# Single and combined substitutions in a nanobody against the GspL/EpsL periplasmic domain

The target is the GspL/EpsL periplasmic domain-containing protein from Enterobacteriaceae, and the binder is a nanobody.

Target sequence: YNEAVPLLYHLQTLLLEHPELQLMEANYSQKQKSLTLKMSAKSEANIDRFCELTQSWLPMEKTEKDPVSGVWTVRNSGK

Starting nanobody sequence: QVQLQESGGGLVQAGGSLRLSCAAAGRTSIVLVMGWFRQAPGKEREFVGTMLWGVGRTYYADSVKGRFIISRDNAKNTVYLQMNSLKPEDTAVYYCAAGFNNSRDDSAFAYWGQGTQVTVSS

Structures and outcomes alike are computed, not measured: each verdict on binding reflects how a structure prediction model rates the modelled interface. Residues are numbered sequentially along each chain shown.

## 1. Glycine 54 to tyrosine

The first candidate changes glycine 54 to tyrosine in the second binding loop (CDR2) of the nanobody. Gly54 has no side chain to offer, and its only contact is a backbone hydrogen bond to target Gln12. The predicted binding call for this substitution is a gain, and Tyr54 enters the template. The new residue keeps the backbone bond and lays its side chain against target Val5, Leu8, Tyr9 and Gln12. A large aromatic ring probably suits this mostly nonpolar helical surface, which glycine leaves uncovered.

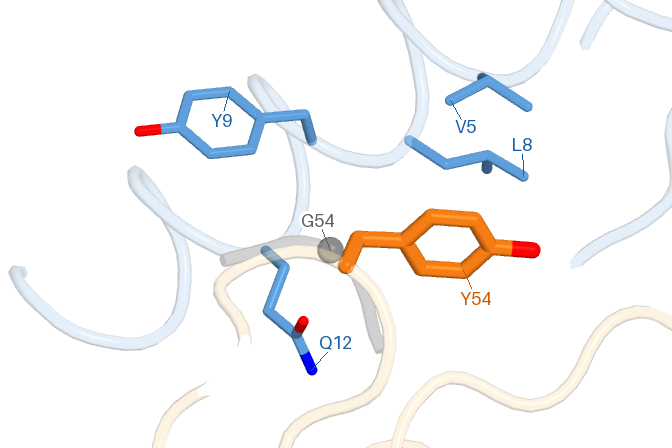
Close-up of glycine 54 to tyrosine, with the old side chain in gray, the new one in orange and target residues Val5, Leu8, Tyr9 and Gln12 in blue. The close-ups each come from a single predicted structure, whose polar contacts are dashed; the discussion ignores those that don't recur across predictions.

## 2. Tryptophan 53 to tyrosine with phenylalanine 100 to serine

This candidate pairs tryptophan 53 to tyrosine, in CDR2, with phenylalanine 100 to serine, in the third loop (CDR3). In the template, Trp53 only grazes target Gln12, whereas Phe100 rests on target Leu23, Met24 and Glu25. In the double variant, recognition of the target is predicted to be poorer, so the template stands. Tyr53 gains a backbone hydrogen bond to Gln12, but Ser100 reaches only Leu23. The loss may reflect serine's small, polar side chain replacing a broad aromatic one, although the pair is not separated here.

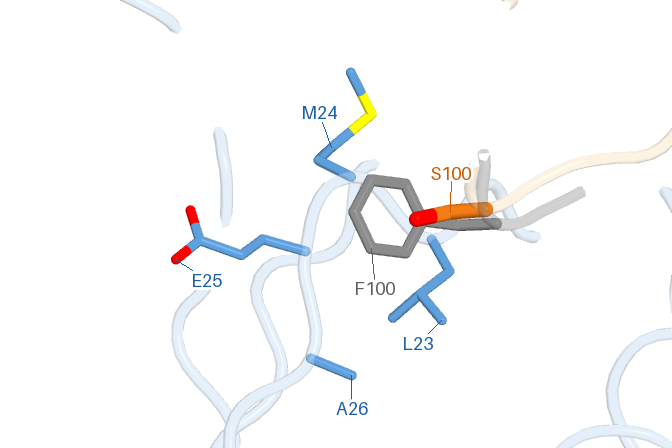
Close-up of phenylalanine 100 to serine, with target residues Leu23, Met24, Glu25 and Ala26.

## 3. Threonine 28 to glutamate with tryptophan 53 to leucine

Here threonine 28 becomes glutamate in the first loop (CDR1), and tryptophan 53 becomes leucine in CDR2. Thr28 makes only marginal contact with target Ala26 and Asn27, and Trp53 does little more at Gln12. In this variant, the bond with the target is predicted to be stronger than in the template, and both substitutions are carried forward. Glu28 forms a backbone-to-backbone hydrogen bond with target Tyr28 and lies against Tyr28 and Ser29, while Leu53 still only skims Gln12. The new contacts gather around Glu28, whose longer side chain may reach further, but the gain cannot be assigned to either change alone.

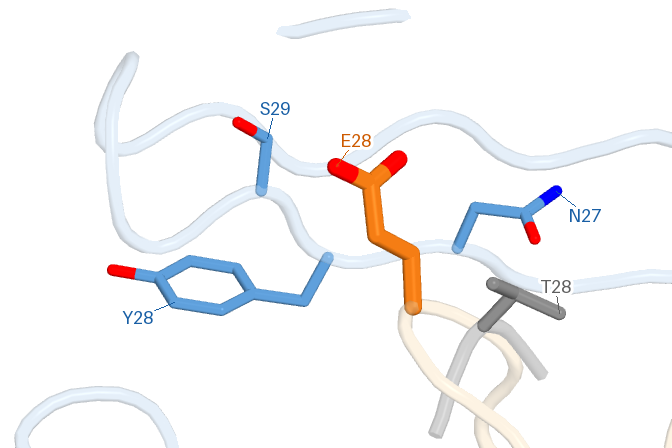
Close-up of threonine 28 to glutamate, with target residues Asn27, Tyr28 and Ser29.

## 4. Glutamate 28 to threonine with tyrosine 54 to glycine

The next candidate returns two positions to their starting residues: glutamate 28 to threonine and tyrosine 54 to glycine. In the template, Glu28 covers target Tyr28 and Ser29, and Tyr54 covers Val5, Leu8 and Tyr9. The double variant's binding to the target is predicted to underperform the template, which is kept. Both backbone hydrogen bonds survive, from Thr28 to Tyr28 and from Gly54 to Gln12, but the side-chain contacts at both positions vanish. Lost side-chain bulk is the likely cause, with the two contributions left unresolved.

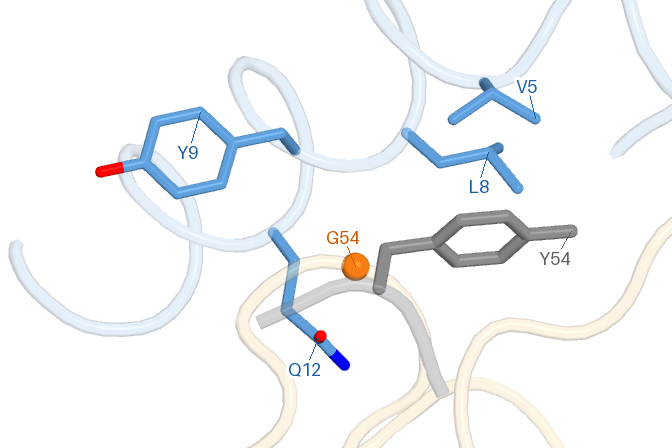
Close-up of tyrosine 54 to glycine, with target residues Val5, Leu8, Tyr9 and Gln12.

## 5. Glutamate 28 to serine with leucine 53 to valine

This candidate combines glutamate 28 to serine with leucine 53 to valine. Glu28 holds target Tyr28 through the backbone and covers Tyr28 and Ser29, while Leu53 lies at the margin near Gln12. Engineered into the template, the two mutations are predicted to loosen binding to the target, and neither is adopted. Ser28 loses the backbone bond and keeps only slight contact with Ala26, Asn27 and Tyr28, whereas Val53 gains a backbone hydrogen bond to Gln12. Serine is probably too short to replace the glutamate contacts, though valine's share remains unknown.

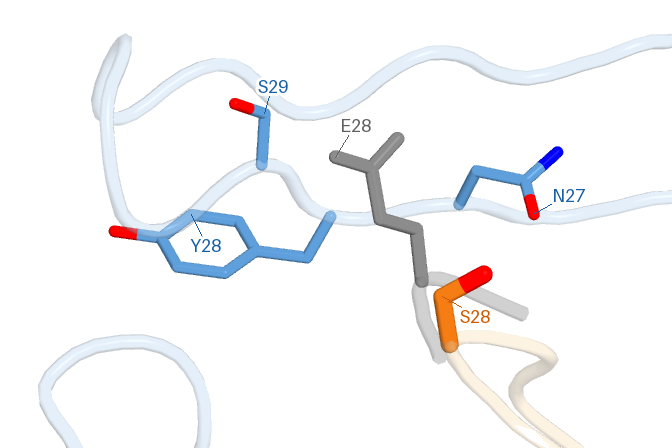
Close-up of glutamate 28 to serine, with target residues Asn27, Tyr28 and Ser29.

## 6. Glutamate 28 to methionine with tyrosine 54 to isoleucine

Glutamate 28 now becomes methionine, and tyrosine 54 becomes isoleucine. The residues they replace cover target Tyr28 and Ser29 in one case and Val5, Leu8 and Tyr9 in the other. The predicted binding call for this pair is a large loss, and the template is unchanged. The model does not settle on a reliable placement for the variant, so there are no new contacts to interpret. Both replacements are nonpolar, which suggests that greasy character alone does not meet the needs of these two positions.

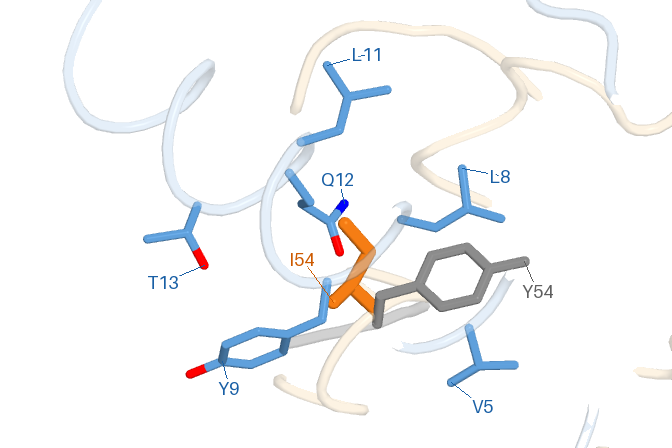
Close-up of tyrosine 54 to isoleucine, laid onto the earlier design's pose, with target residues Val5, Leu8, Tyr9, Leu11, Gln12 and Thr13.

## 7. Serine 29 to threonine

A single substitution in CDR1 changes serine 29 to threonine. Ser29 forms a hydrogen bond to target Asn27. In this variant, recognition of the target is predicted to be intact, with no clear change in either direction, and the template keeps its serine. Thr29 retains the bond to Asn27 and adds a backbone hydrogen bond to target Tyr1, while neighbouring Ile30 loses its contact with Asn27. The two residues share a hydroxyl group and differ little in size, which probably explains the even result.

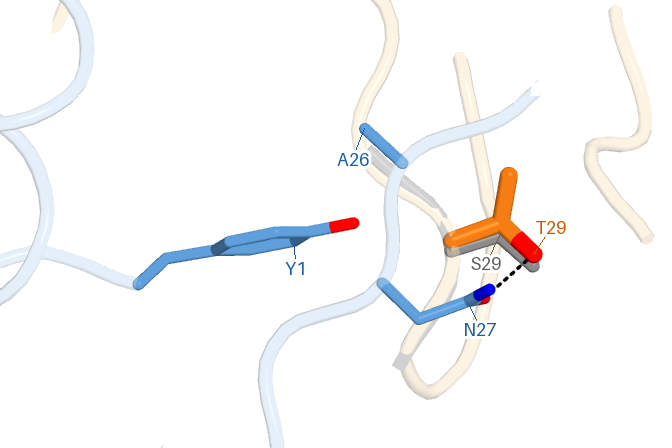
Close-up of serine 29 to threonine, with target residues Tyr1, Ala26 and Asn27.

## 8. Leucines 52 and 53 to phenylalanine with phenylalanine 100 to alanine

Three substitutions are combined: leucine 52 to phenylalanine, leucine 53 to phenylalanine, and phenylalanine 100 to alanine. Leu52 rests on target Leu16, Leu53 skirts Gln12, and Phe100 spans Leu23, Met24, Glu25 and Ala26. The bond with the target is predicted to be much weaker than in the template, so none of the three is kept. Phe52 adds contact with Gln12, Phe53 gains nothing, and Ala100 keeps only Leu23 and Glu25. The reduced reach at position 100 is a plausible contributor, but the changes are not separated within this candidate.

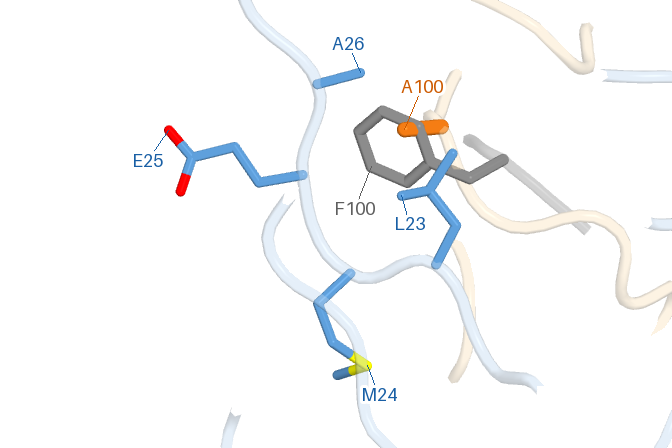
Close-up of phenylalanine 100 to alanine in the triple variant, with target residues Leu23, Met24, Glu25 and Ala26.

## 9. Phenylalanine 100 to alanine

Phenylalanine 100 to alanine is now tested alone, against the same four target residues, Leu23 to Ala26. The variant's binding to the target is predicted to underperform the template, and Phe100 remains. Ala100 again touches only Leu23 and Glu25, and Asn101 beside it loses its hydrogen bond to the backbone of Leu23. Alanine is probably too small to cover this strand. The loss is plain but less severe than for the triple variant, so the paired phenylalanines at 52 and 53 appear to add a cost of their own.

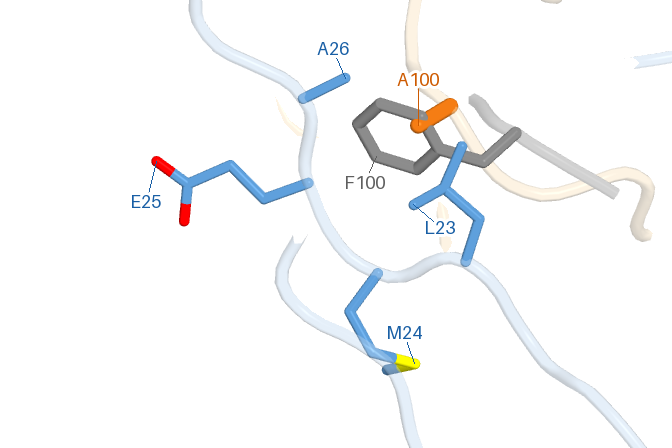
Close-up of phenylalanine 100 to alanine as a single substitution, with target residues Leu23, Met24, Glu25 and Ala26.

## 10. Leucine 52 to proline

In CDR2, leucine 52 is changed to proline. Leu52 rests on target Leu16. Engineered into the template, the mutation is predicted to preserve binding to the target, and leucine stays in place. Pro52 gives up Leu16 and only brushes Gln12, and a few neighbouring contacts thin out as well. Since binding is nevertheless expected to hold, the Leu52 contact is probably of minor value.

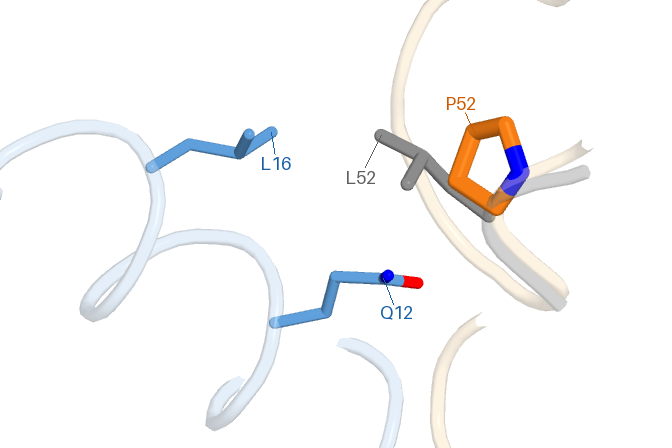
Close-up of leucine 52 to proline, with target residues Gln12 and Leu16.

## 11. Leucine 32 to phenylalanine

Leucine 32, in CDR1, becomes phenylalanine. Leu32 sits against target Leu11 and Leu23 and makes a backbone hydrogen bond to Gln12. The predicted binding call for this substitution is no change, and the template is retained. Phe32 keeps all of these contacts and adds side-chain contact with Gln12, while Ile30, Tyr54 and Asn102 each lose one contact elsewhere. Both side chains are bulky and nonpolar, which probably lets either one serve here.

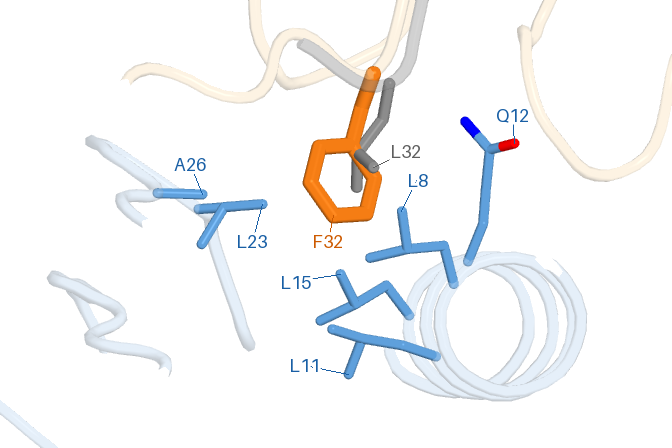
Close-up of leucine 32 to phenylalanine, with target residues Leu8, Leu11, Gln12, Leu15, Leu23 and Ala26.

## 12. Isoleucine 30 to tryptophan

This candidate changes isoleucine 30 to tryptophan in CDR1. Ile30 nestles against target Leu8, Ala26, Asn27 and Tyr28 and pairs with Ala26 through a backbone-to-backbone hydrogen bond. In this variant, recognition of the target is predicted to be poorer, and isoleucine is kept. Trp30 preserves the backbone pairing and touches Leu8 and Tyr28, but it trades Ala26 and Asn27 for Asn2 and Ala4. The much larger side chain probably fits this site less well, even though it finds new neighbours.

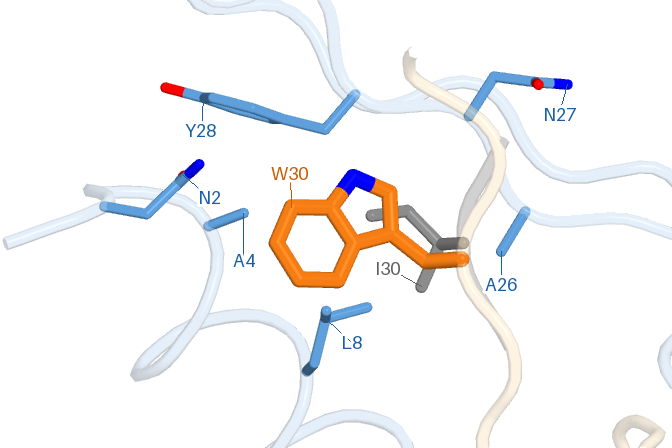
Close-up of isoleucine 30 to tryptophan, with target residues Asn2, Ala4, Leu8, Ala26, Asn27 and Tyr28.

## 13. Arginine 57 to leucine with phenylalanine 100 to tyrosine

Arginine 57 to leucine, in CDR2, is combined with phenylalanine 100 to tyrosine, in CDR3. Arg57 lightly touches target Leu16, and Phe100 covers Leu23, Met24, Glu25 and Ala26. The bond with the target is predicted to be as strong as in the template, which therefore carries on unaltered. Leu57 touches Leu16 just as lightly, and Tyr100 covers the same four residues as before. Retaining an aromatic ring at position 100 probably accounts for much of this tolerance.

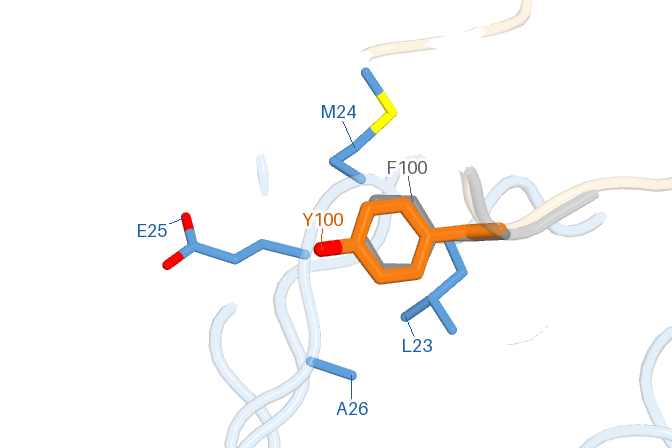
Close-up of phenylalanine 100 to tyrosine, with target residues Leu23, Met24, Glu25 and Ala26.

## 14. Valine 33 to phenylalanine, leucine 52 to proline and asparagine 102 to lysine

Three substitutions fall in three loops: valine 33 to phenylalanine, leucine 52 to proline, and asparagine 102 to lysine. Val33 barely reaches target Gln12, while Leu52 and Asn102 both rest on Leu16. The triple variant's binding to the target is predicted to outperform the template, and all three changes are carried forward. Phe33 makes slight contact with Gln12 and Leu16, Pro52 only brushes Gln12, and Lys102 stays on Leu16. Proline 52 is roughly neutral when tested alone, so the gain probably involves Phe33, Lys102 or the combination. The modest contact changes do not explain it further.

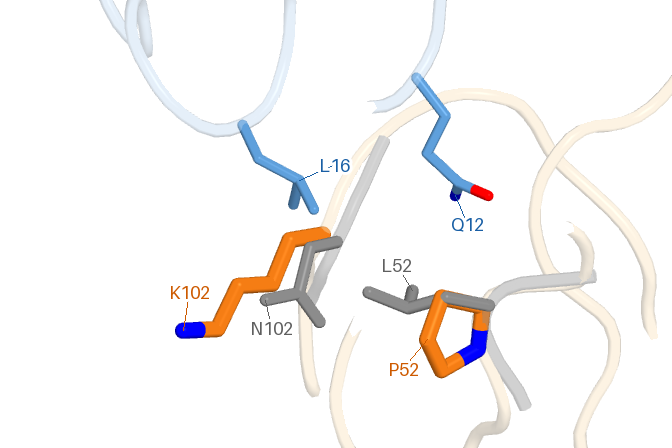
Close-up of leucine 52 to proline and asparagine 102 to lysine, with target residues Gln12 and Leu16.

## 15. Leucine 53 to glutamate, tyrosine 54 to aspartate and asparagine 101 to aspartate

This candidate introduces three acidic residues: leucine 53 to glutamate, tyrosine 54 to aspartate, and asparagine 101 to aspartate. Leu53 now makes a backbone hydrogen bond to target Gln12, Tyr54 covers Val5, Leu8, Tyr9 and Gln12, and the Asn101 side chain hydrogen-bonds to Gln22 and to the backbone of Leu23. Engineered into the template, the three mutations are predicted to loosen binding severely, and all are dropped. No dependable placement emerges, so the contacts cannot explain the loss. Negative charge facing the nonpolar patch beneath Tyr54 is one plausible cause.

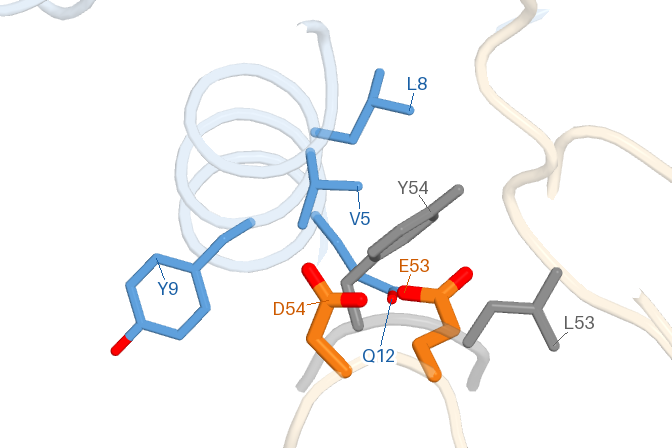
Close-up of tyrosine 54 to aspartate and leucine 53 to glutamate, laid onto the earlier design's pose, with target residues Val5, Leu8, Tyr9 and Gln12.

## 16. Glutamate 28 to alanine

Glutamate 28 is changed to alanine on its own. Glu28 pairs with target Tyr28 through the backbone and covers Tyr28 and Ser29 with its side chain. The predicted binding call for this substitution is a large loss, and glutamate is retained. Ala28 keeps the backbone pairing but not the side-chain contacts, even as Ser29 gains a hydrogen bond to Asn27. The glutamate side chain therefore seems to matter in its own right, although the loss is larger than these few contacts readily explain.

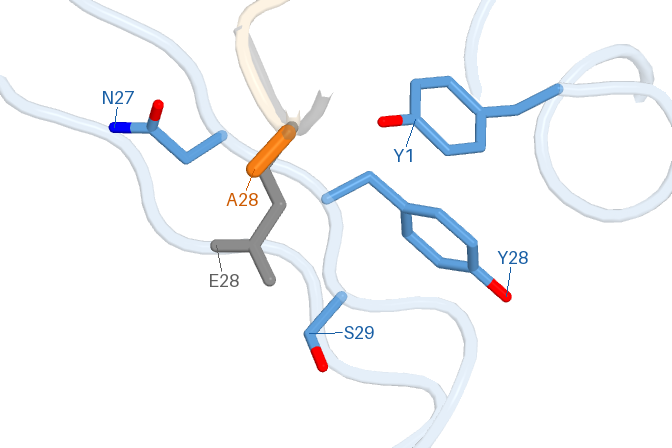
Close-up of glutamate 28 to alanine, with target residues Tyr1, Asn27, Tyr28 and Ser29.

## 17. Tyrosine 54 to valine

Tyrosine 54, which covers target Val5, Leu8, Tyr9 and Gln12, is changed to valine. In this variant, recognition of the target is predicted to be far poorer, and tyrosine stays. Val54 keeps the backbone hydrogen bond to Gln12 and still touches Leu8, Tyr9 and Gln12, but it no longer reaches Val5. Nearby, Leu53 loses its backbone bond to Gln12, and Asn101 loses its hydrogen bond to Gln22. Valine is nonpolar but small and lacks a ring, so it probably covers the helix too thinly.

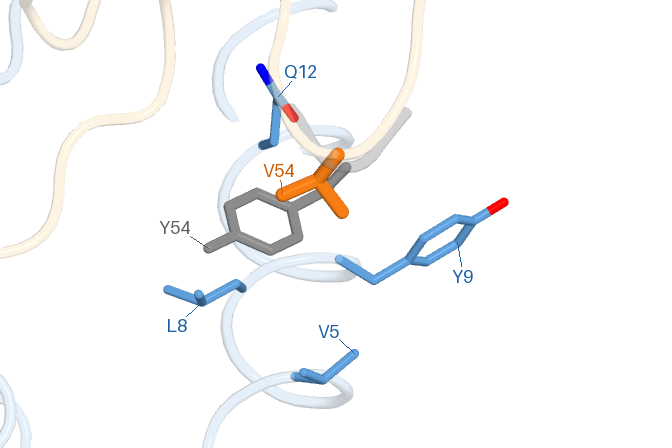
Close-up of tyrosine 54 to valine, with target residues Val5, Leu8, Tyr9 and Gln12.

## 18. Leucine 32 to valine with asparagine 101 to tyrosine

This candidate joins leucine 32 to valine with asparagine 101 to tyrosine. Leu32 sits against target Leu11 and Leu23, and Asn101 hydrogen-bonds to Gln22 and to the backbone of Leu23. The bond with the target is predicted to be much weaker than in the template, and neither change is adopted. The model again finds no trustworthy placement, so no contacts explain the result. Tyrosine's bulk in place of the compact asparagine may be a factor, but the two substitutions are not separated.

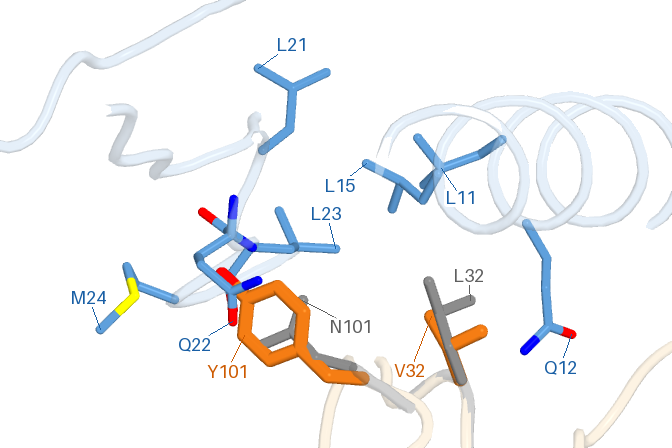
Close-up of asparagine 101 to tyrosine and leucine 32 to valine, laid onto the earlier design's pose, with target residues Leu11, Gln12, Leu15, Leu21, Gln22, Leu23 and Met24.

## The final design

The best design overall is the triple variant of section 14, which also carries Glu28, Leu53 and Tyr54 from earlier rounds. It is predicted to bind far better than the starting nanobody, and the model is confident in its interface.

Final nanobody sequence: QVQLQESGGGLVQAGGSLRLSCAAAGRESIVLFMGWFRQAPGKEREFVGTMPLYVGRTYYADSVKGRFIISRDNAKNTVYLQMNSLKPEDTAVYYCAAGFNKSRDDSAFAYWGQGTQVTVSS

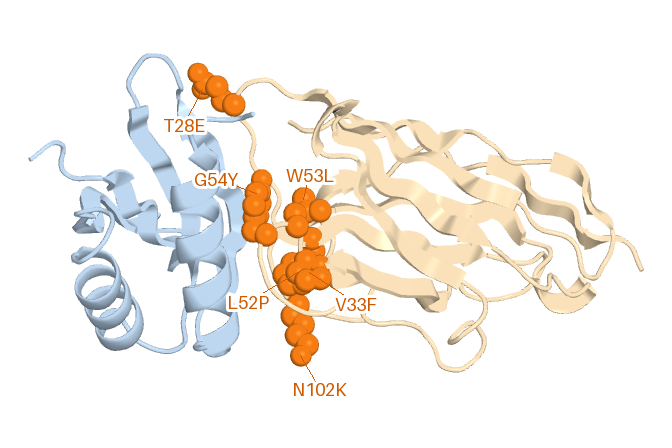
The whole final complex, with the target in pale blue, the binder in pale orange and the side chains that differ from the start as orange spheres.

## What this target asks of a binder

The predictions favor a tyrosine at binder position 54, over target Val5, Leu8, Tyr9 and Gln12. Glycine and valine are each worse in direct comparison, and isoleucine and aspartate appear only in failing combinations. Position 28 favors glutamate beside target Tyr28 and Ser29: alanine alone is costly, and threonine, serine and methionine all occur in weaker pairs.

Position 100 calls for an aromatic side chain along target Leu23 to Ala26. Phenylalanine serves well, tyrosine appears equivalent, and alanine is too small. Position 30 prefers isoleucine to tryptophan, while position 32 accepts leucine or phenylalanine. Asn101, which bonds to target Gln22 and Leu23, is best left alone, though its replacements were tested only in company.

Positions 29 and 52 are more forgiving, accepting threonine and proline respectively. Phe33 and Lys102 arrive with a gain, but their separate worth is unknown, as is that of Leu53. The predictions advise against trimming the side chains at 28, 54 and 100, and against clustering acidic residues at 53, 54 and 101.